User: The target is VapC, a bacterial endonuclease that cleaves initiator tRNA.

Target sequence: MTRTYMLDTSICSFIMREQPEAVLKRLEQAVLRRQRIVVSAITYAEMRFGSTGKKASPRHARLVDAFFRRLDAVLPWDQAAVDAITEIRSALFAVGTPIGPNETAIAGHAIAAGAVLVTNNTREFERVPGLKLEDWVK

Starting nanobody: EVKLVESGGGLVQPGGSLRLSCAASGFISSIAALGWYRQTPGKQRDLVADITVRGSTNYGDSVKGRFTISRDNTKNTVYLQMNSLKPEDTAVYYCAARTWRNLGNPYWGQGTQVTVSS

Co-folded model of the target and the binder:
């Protein structure tokens, strides 16, 4: 069975910095097992925008480009993603436990894609019903 | 370290075809993608095609529809089928291995010459 792993922004940053080692080893294992490694278009937009700012170095921009070229996909912002994100936001807001807007978006996208979200921020994401998580830092 | 050995270059007429091969050996467990770049004198290496372990492909704009990259994971070998060759495809073609570590520093083969002329 082929799994899809969606990496959050922090995990992407850890991979680019090559620290902590556990993230790299787990990623390499997933790649060897031919599992699908993706990011949300939202994560792509955040990282791409961060590489074009006045304070971004050309070296950082090249690193971001190199990272994305290794992924299996940047998943598009489609209707299924929007619907899932909307449901999660409403559910968390109704019980008074909202999470950040980017976290809500990524969580909904992971659910819509049938992906396991890879993150080290399990405290926030544990509140999202139906979201499968892995913490590759531990 | 990863070692890369290219083969399959040569002289071909316009409209012809060639197939390049690149075998990877050494520390291959870290390879994220294998691919091909090409370089003409005085210019930088340009992406031709790459392919991930899972089979996702990326092509340079000038070769889309004419070139096909494929991979045999059991032999850690990547192939570039080059069809409808044009004189502007003349270059040294380099195999490259990109790993998830040292993202800016691929491993390179020694290159193989492809010449397209009448």
């Amino acid at each position: 069975m082929t799994r899809t792993y969606m990496l959050d922004t922090s995990i992407c940053s850890f991979i680019m910095r090559e620290q902590p080692e556990a993230v790299l080893k787990r990623l390499e294992q997933a790649v060897l097992r031919r599992q699908r490694i993706v990011v949300s278009a939202i994560t792509y937009a955040e990282m791409r925008f961060g590489s074009t700012g006045k304070k971004a170095s050309p070296r950082h921009a090249r690193l971001v480009d190199a990272f994305f070229r290794r992924l299996d996909a940047v998943l598009p912002w489609d209707q299924a993603a929007v619907d899932a994100i909307t449901e999660i936001r409403s559910a968390l807001f109704a019980v008074g436990t909202p999470i950040g807007p980017n976290e809500t978006a990524i969580a909904g996208h992971a659910i819509a894609a049938g992906a396991v979200l890879v993150t080290n921020n399990t405290r926030e994401f544990e509140r999202v019903p139906g979201l499968k998580l892995e913490d590759w830092v531990k | 370290e990863v070692k890369l050995v290219e083969s399959g270059g040569g002289l071909v007429q316009p409209g012809g075809s060639l197939r390049l091969s690149c075998a990877a050996s050494g520390f291959i467990s870290s390879i994220a993608a294998l691919g091909w770049y090409r370089q003409t004198p005085g210019k930088q290496r340009d992406l031709v095609a790459d392919i991930t372990v899972r089979g996702s492909t990326n092509y340079g704009d000038s070769v889309k529809g004419r070139f096909t990259i494929s991979r045999d994971n059991t032999k850690n070998t990547v192939y570039l089928q080059m069809n409808s060759l044009k004189p502007e495809d003349t270059a040294v073609y380099y195999c490259a291995a990109r790993t998830w570590r040292n993202l800016g520093n691929p491993y390179w083969g020694q290159g193989t010459q492809v010449t397209v002329s009448s």

Where does this binder sit?

Reply: On a mostly helical surface, where the target's hydrophobic L27, V31 and F67 lie among charged residues, including E21, E28, R70 and D72. Numbering is sequential along each chain, with no antibody scheme. Every structure and binding effect here is computed rather than measured.

User: The first round is T99E in CDR3, where the threonine's backbone hydrogen-bonds to target R70. Does it weaken or strengthen the association?

Reply: It is predicted to weaken it. No reliable pose emerges, and the original backbone contact doesn't explain why the side chain matters.

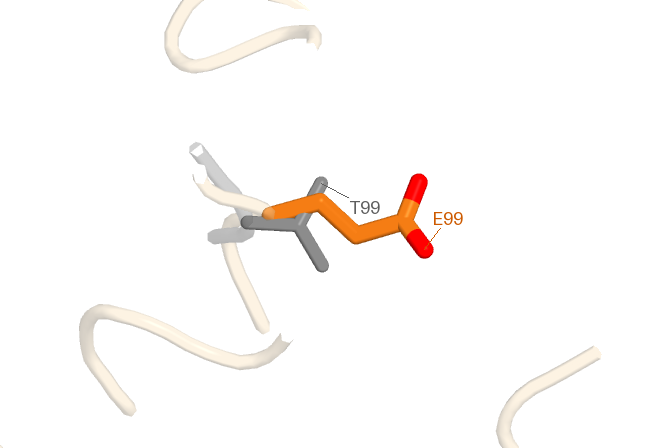
T99E overlaid on the earlier pose, old side chain gray and new orange, with no target residue (blue elsewhere) near enough to draw. These views use one predicted model apiece and draw its polar contacts as dashes; a bond that most other predictions lack is treated as absent in the text.

User: In CDR1, S30 only grazes target E28. With S30H, does the binder hold on any differently?

Reply: Not really; the predicted hold is about the same. Histidine also just brushes E28, apparently adding little, so the start remains the running best.

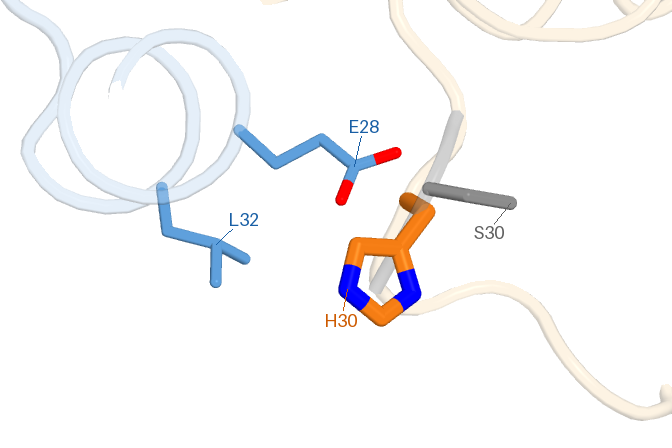
S30H beside target E28 and L32.

User: Is binding lost with T99W/W100E? Binder T99 makes that backbone bond, while W100 rests against target I15, L27, V31, F67 and R70.

Reply: Yes, predicted binding declines, and the binder's placement is uncertain. A charge in that hydrophobic patch is plausibly costly, though either change could be responsible.

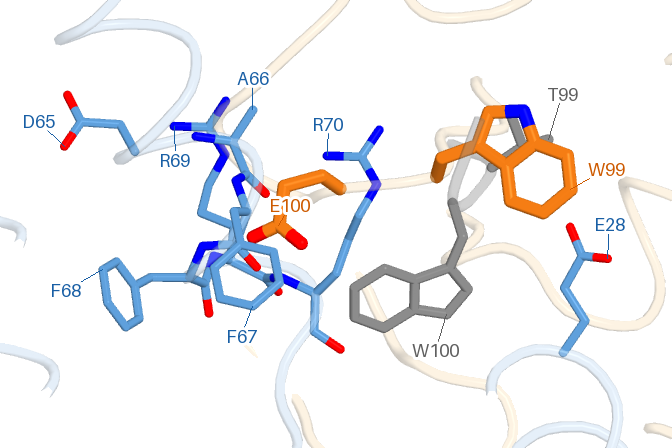
T99W/W100E on the earlier pose, near target E28, F67 and R70.

User: S29Y/W100D replaces the same tryptophan and a CDR1 serine touching target L32. Is the association weaker or stronger?

Reply: Weaker, as modelled, with no dependable pose. Aspartate probably cannot replace the ring's broad nonpolar surface, but its effect isn't separated from the tyrosine's.

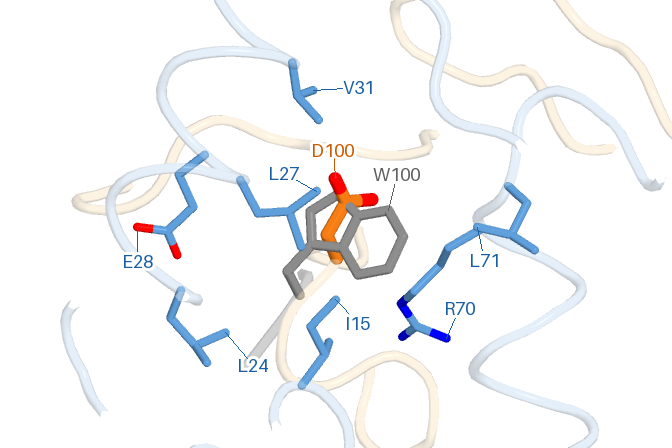
W100D on the earlier pose, among target I15, L27, V31 and R70.

User: In CDR2, R54 hydrogen-bonds to target R34's backbone and lies against R34, R36 and D72. Does R54D alter the hold?

Reply: Yes, the binder is predicted to lose hold, and its position is unresolved. Although arginine sits near the like-charged target R36, aspartate may lack its reach and repel D72.

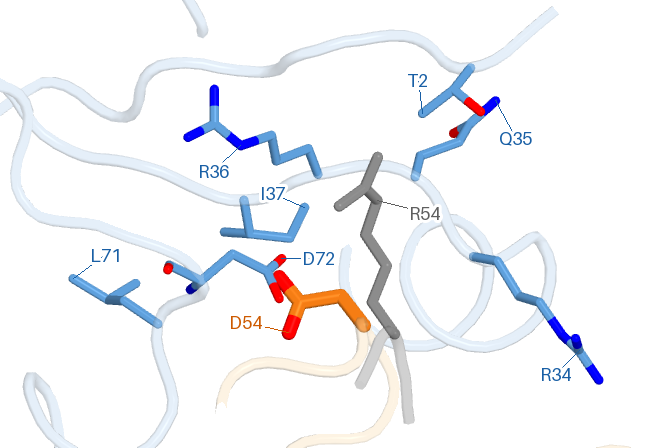
R54D on the earlier pose, near target R34, R36 and D72.

User: Is binding lost with R54E/W100K, replacing the arginine beside target D72 and the tryptophan on the hydrophobic patch?

Reply: Yes, computed binding declines, leaving no trustworthy pose. Glutamate may repel D72 and lysine may suit the patch poorly, but their shares are unknown.

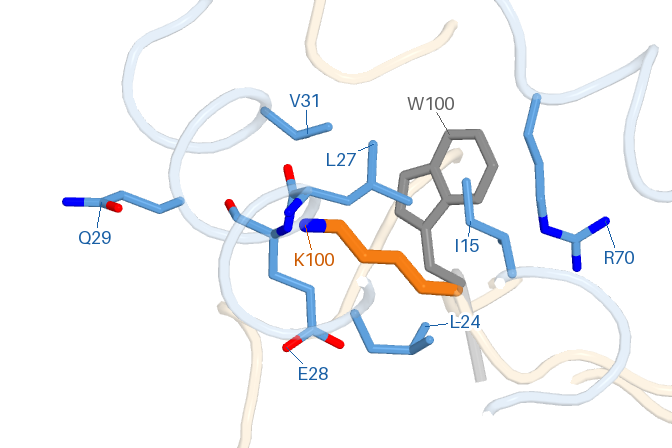
W100K on the earlier pose, among target L27, V31 and R70.

User: A33S/R54N changes a CDR1 alanine with no consistent target contact and the arginine against target R34, R36 and D72. Does it weaken or strengthen the association?

Reply: It strengthens the predicted association and becomes the running best. Binder N54 hydrogen-bonds to target D72 and Q35's backbone, while S33 makes no stable contact. Binder R101 gains packing against target E28, and V53 and W100 lose touch with target V31. The new bonds might help, but neither change can be credited alone.

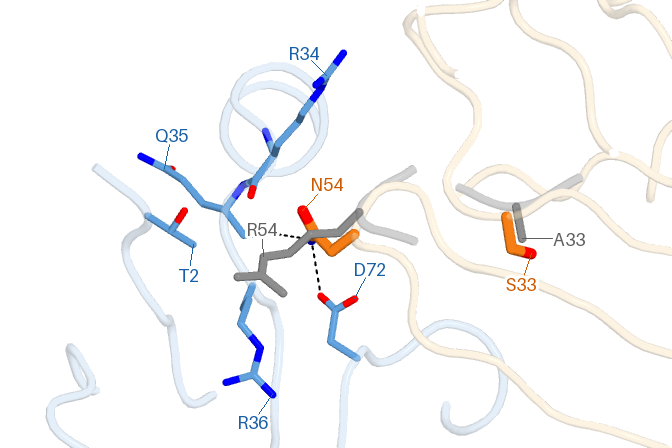
A33S/R54N with target R34, Q35, R36 and D72.

User: In CDR3, R101 forms salt bridges with target E21 and E28 and touches L24. Is binding lost with R101I?

Reply: Yes, predicted binding falls steeply, without a credible pose. Isoleucine cannot pair with either glutamate, which is the likely cost.

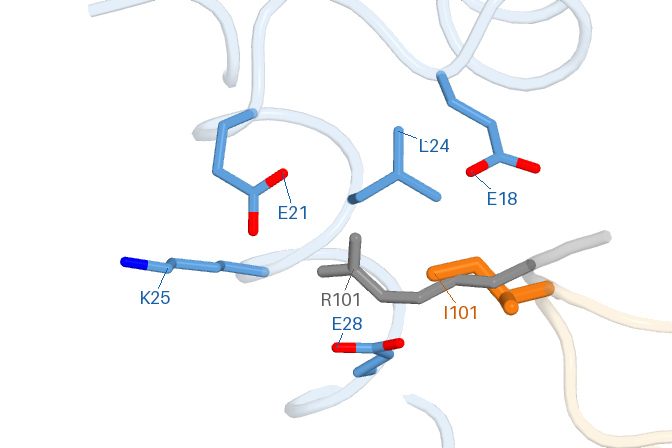
R101I on the earlier pose, near target E21, L24 and E28.

User: Binder S56 touches target D72 and hydrogen-bonds to its backbone. If we swap in S56K, does the hold differ?

Reply: Yes, it is predicted to hold on better, and the change is kept. Lysine still touches D72 but bonds to target L71's backbone, perhaps thanks to its length. Binder V53 and W100 regain target V31, while binder T52 loses its hydrogen bond to D72.

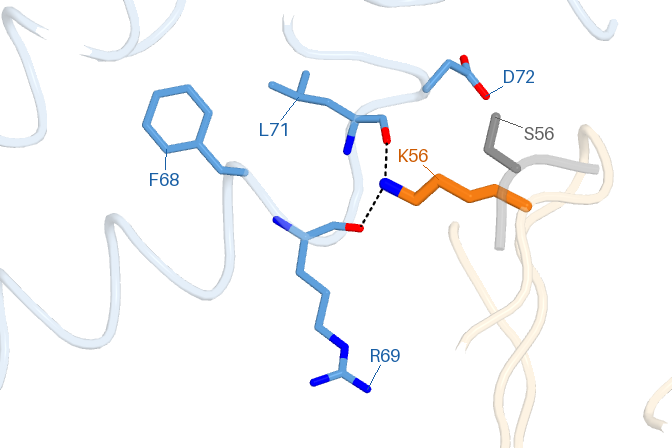
S56K beside target R69, L71 and D72.

User: Binder W100 now contacts target I15, L27, V31, F67, R70 and L71. Does W100S weaken or strengthen the association?

Reply: It weakens it greatly in the prediction, and no pose is convincing. This round isolates position 100, suggesting that the large ring anchors the binder on the hydrophobic patch.

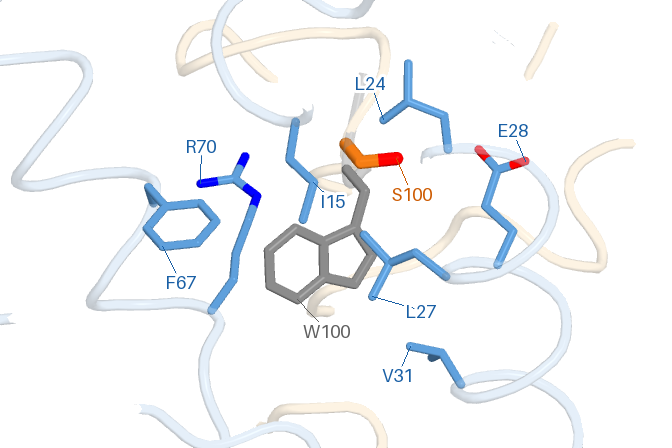
W100S on the earlier pose, among target L27, V31 and F67.

User: In CDR3, L103 lies against target M16, F67 and R70, with a backbone bond to R70. Does L103I hold on any differently?

Reply: Not really; the expected hold is much as before. Isoleucine keeps those contacts and adds target L63 and A66, so either hydrophobic shape seems adequate. The running best keeps leucine.

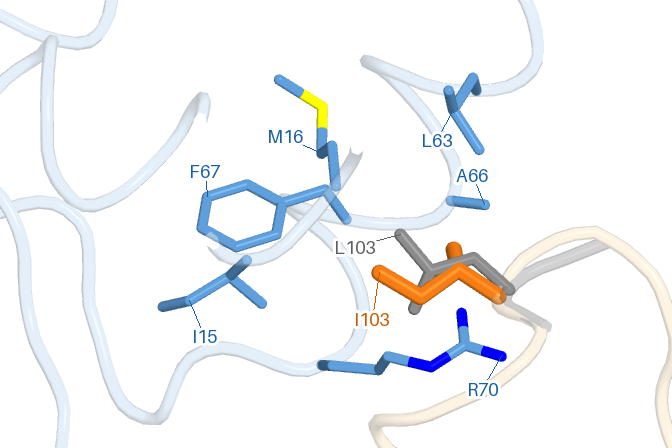
L103I among target M16, L63, A66, F67 and R70.

User: In CDR2, V53 touches target V31 and R34. Is binding lost with V53Y?

Reply: No, predicted binding is gained, giving a new running best. Tyrosine keeps V31 and hydrogen-bonds to target D72. Target R70 gains a hydrogen bond from binder S33, a salt bridge from D50 and packing from T52. These gains may outweigh the lost backbone bonds of binder T99 and N102, and L103's lost contact with target M16.

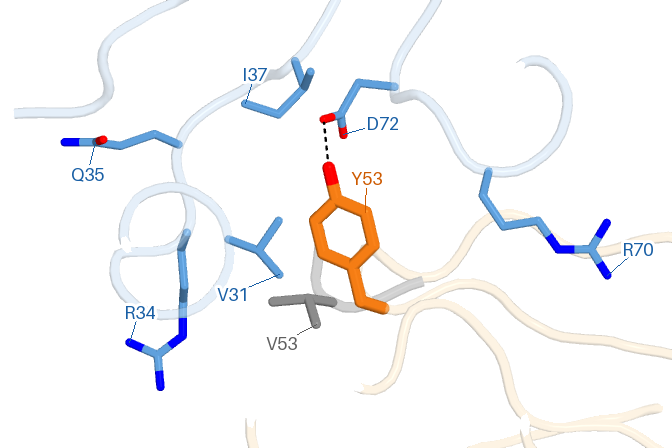
V53Y with target V31, R34, R70 and D72.

User: Binder K56 now hydrogen-bonds to the target backbone at R69 and L71. Does K56H weaken or strengthen the association?

Reply: It sharply weakens the modelled association. Histidine merely rests against target D72, probably too short to make lysine's bonds. Binder S33 and D50 also lose their links to target R70, although hydrogen bonds from binder T52, T99 and N102 return.

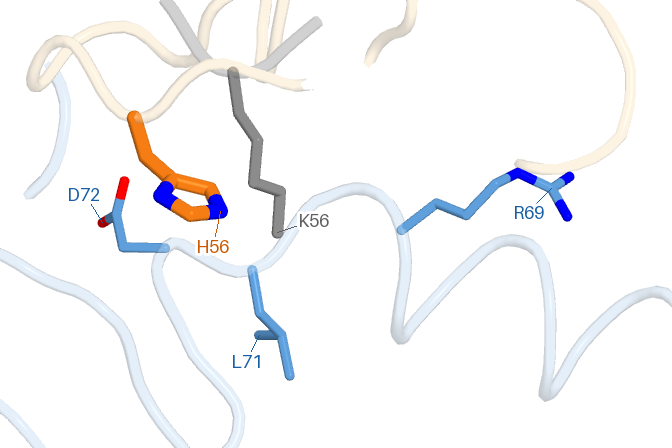
K56H beside target R69, L71 and D72.

User: Binder N54 bonds to target D72, and R101 bridges target E21 and E28. With N54Y/R101F, is the hold any different?

Reply: Yes, the predicted hold is far poorer, with no settled pose. Losing the salt bridges is a plausible cause, as with R101I, though the tyrosine may contribute.

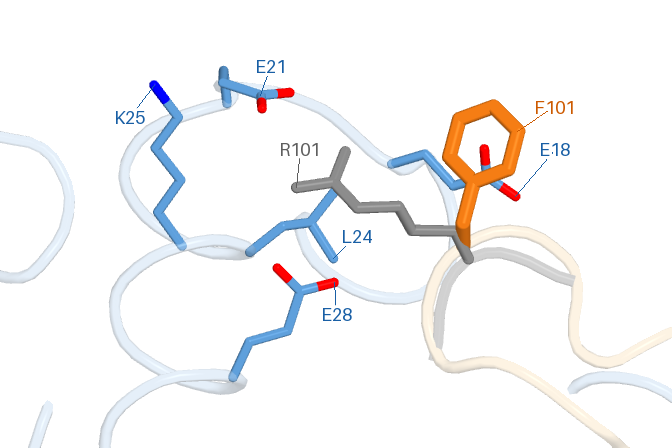
R101F on the earlier pose, near target E21, L24 and E28.

User: Is binding lost with R101Y alone, replacing those salt bridges and the contact with target L24?

Reply: Yes, computed binding drops heavily, and the new contacts are uncertain. Even a polar aromatic seems unable to stand in for the positive charge.

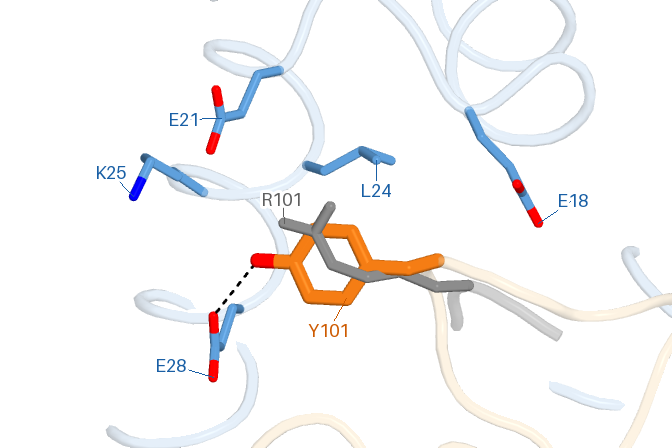
R101Y with target E21, L24 and E28.

User: Binder N54 touches and hydrogen-bonds to target D72. Does N54R weaken or strengthen the association?

Reply: It is predicted to strengthen it, and is kept. The restored arginine forms a salt bridge with target D72, bonds to R34's backbone and lies against R34 and R36, apparently outweighing repulsion from R36. The earlier gain from A33S/R54N may therefore have come from serine, or the preference at position 54 may depend on its neighbours.

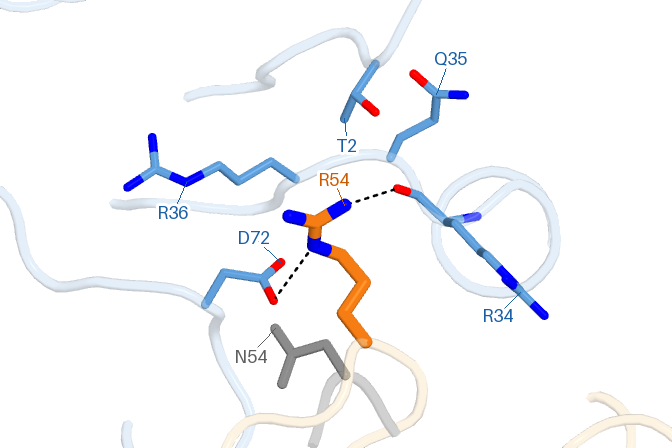
N54R beside target R34, R36 and D72.

User: Which design ranks highest overall?

Reply: The one carrying A33S/V53Y/S56K, which has a confidently modelled interface and is predicted to bind far better than the start.

Its sequence: EVKLVESGGGLVQPGGSLRLSCAASGFISSIASLGWYRQTPGKQRDLVADITYRGKTNYGDSVKGRFTISRDNTKNTVYLQMNSLKPEDTAVYYCAARTWRNLGNPYWGQGTQVTVSS

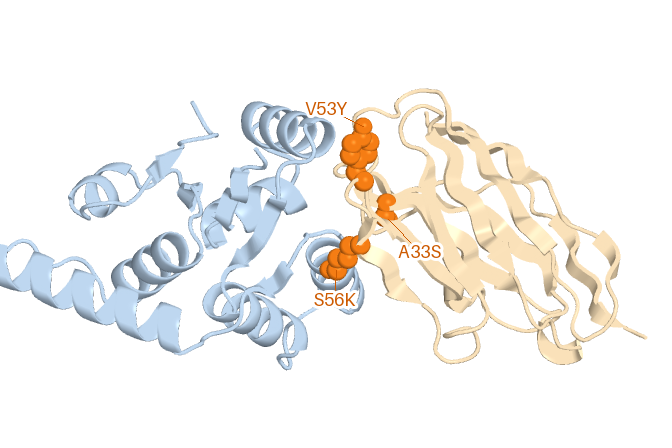
The final complex, target pale blue and binder pale orange, with side chains differing from the start as orange spheres.

User: What does this target want from a binder?

Reply: In CDR3, the predictions favor a large aromatic, tryptophan, at 100 against target L27, V31 and F67, and a positive arginine at 101 between target E21 and E28. Leucine or isoleucine serves at 103.

In CDR2, they favor tyrosine at 53 against target V31, L32 and R34, with long, positive side chains nearby: arginine at 54 pairing with target D72, and lysine at 56 reaching the target backbone at R69 and L71. Binder S33 and D50 supply polar partners for target R70, though neither is tested alone.

They disfavor small or charged residues at binder position 100, uncharged replacements at 101, aspartate at 54, glutamate at 99 and histidine at 56.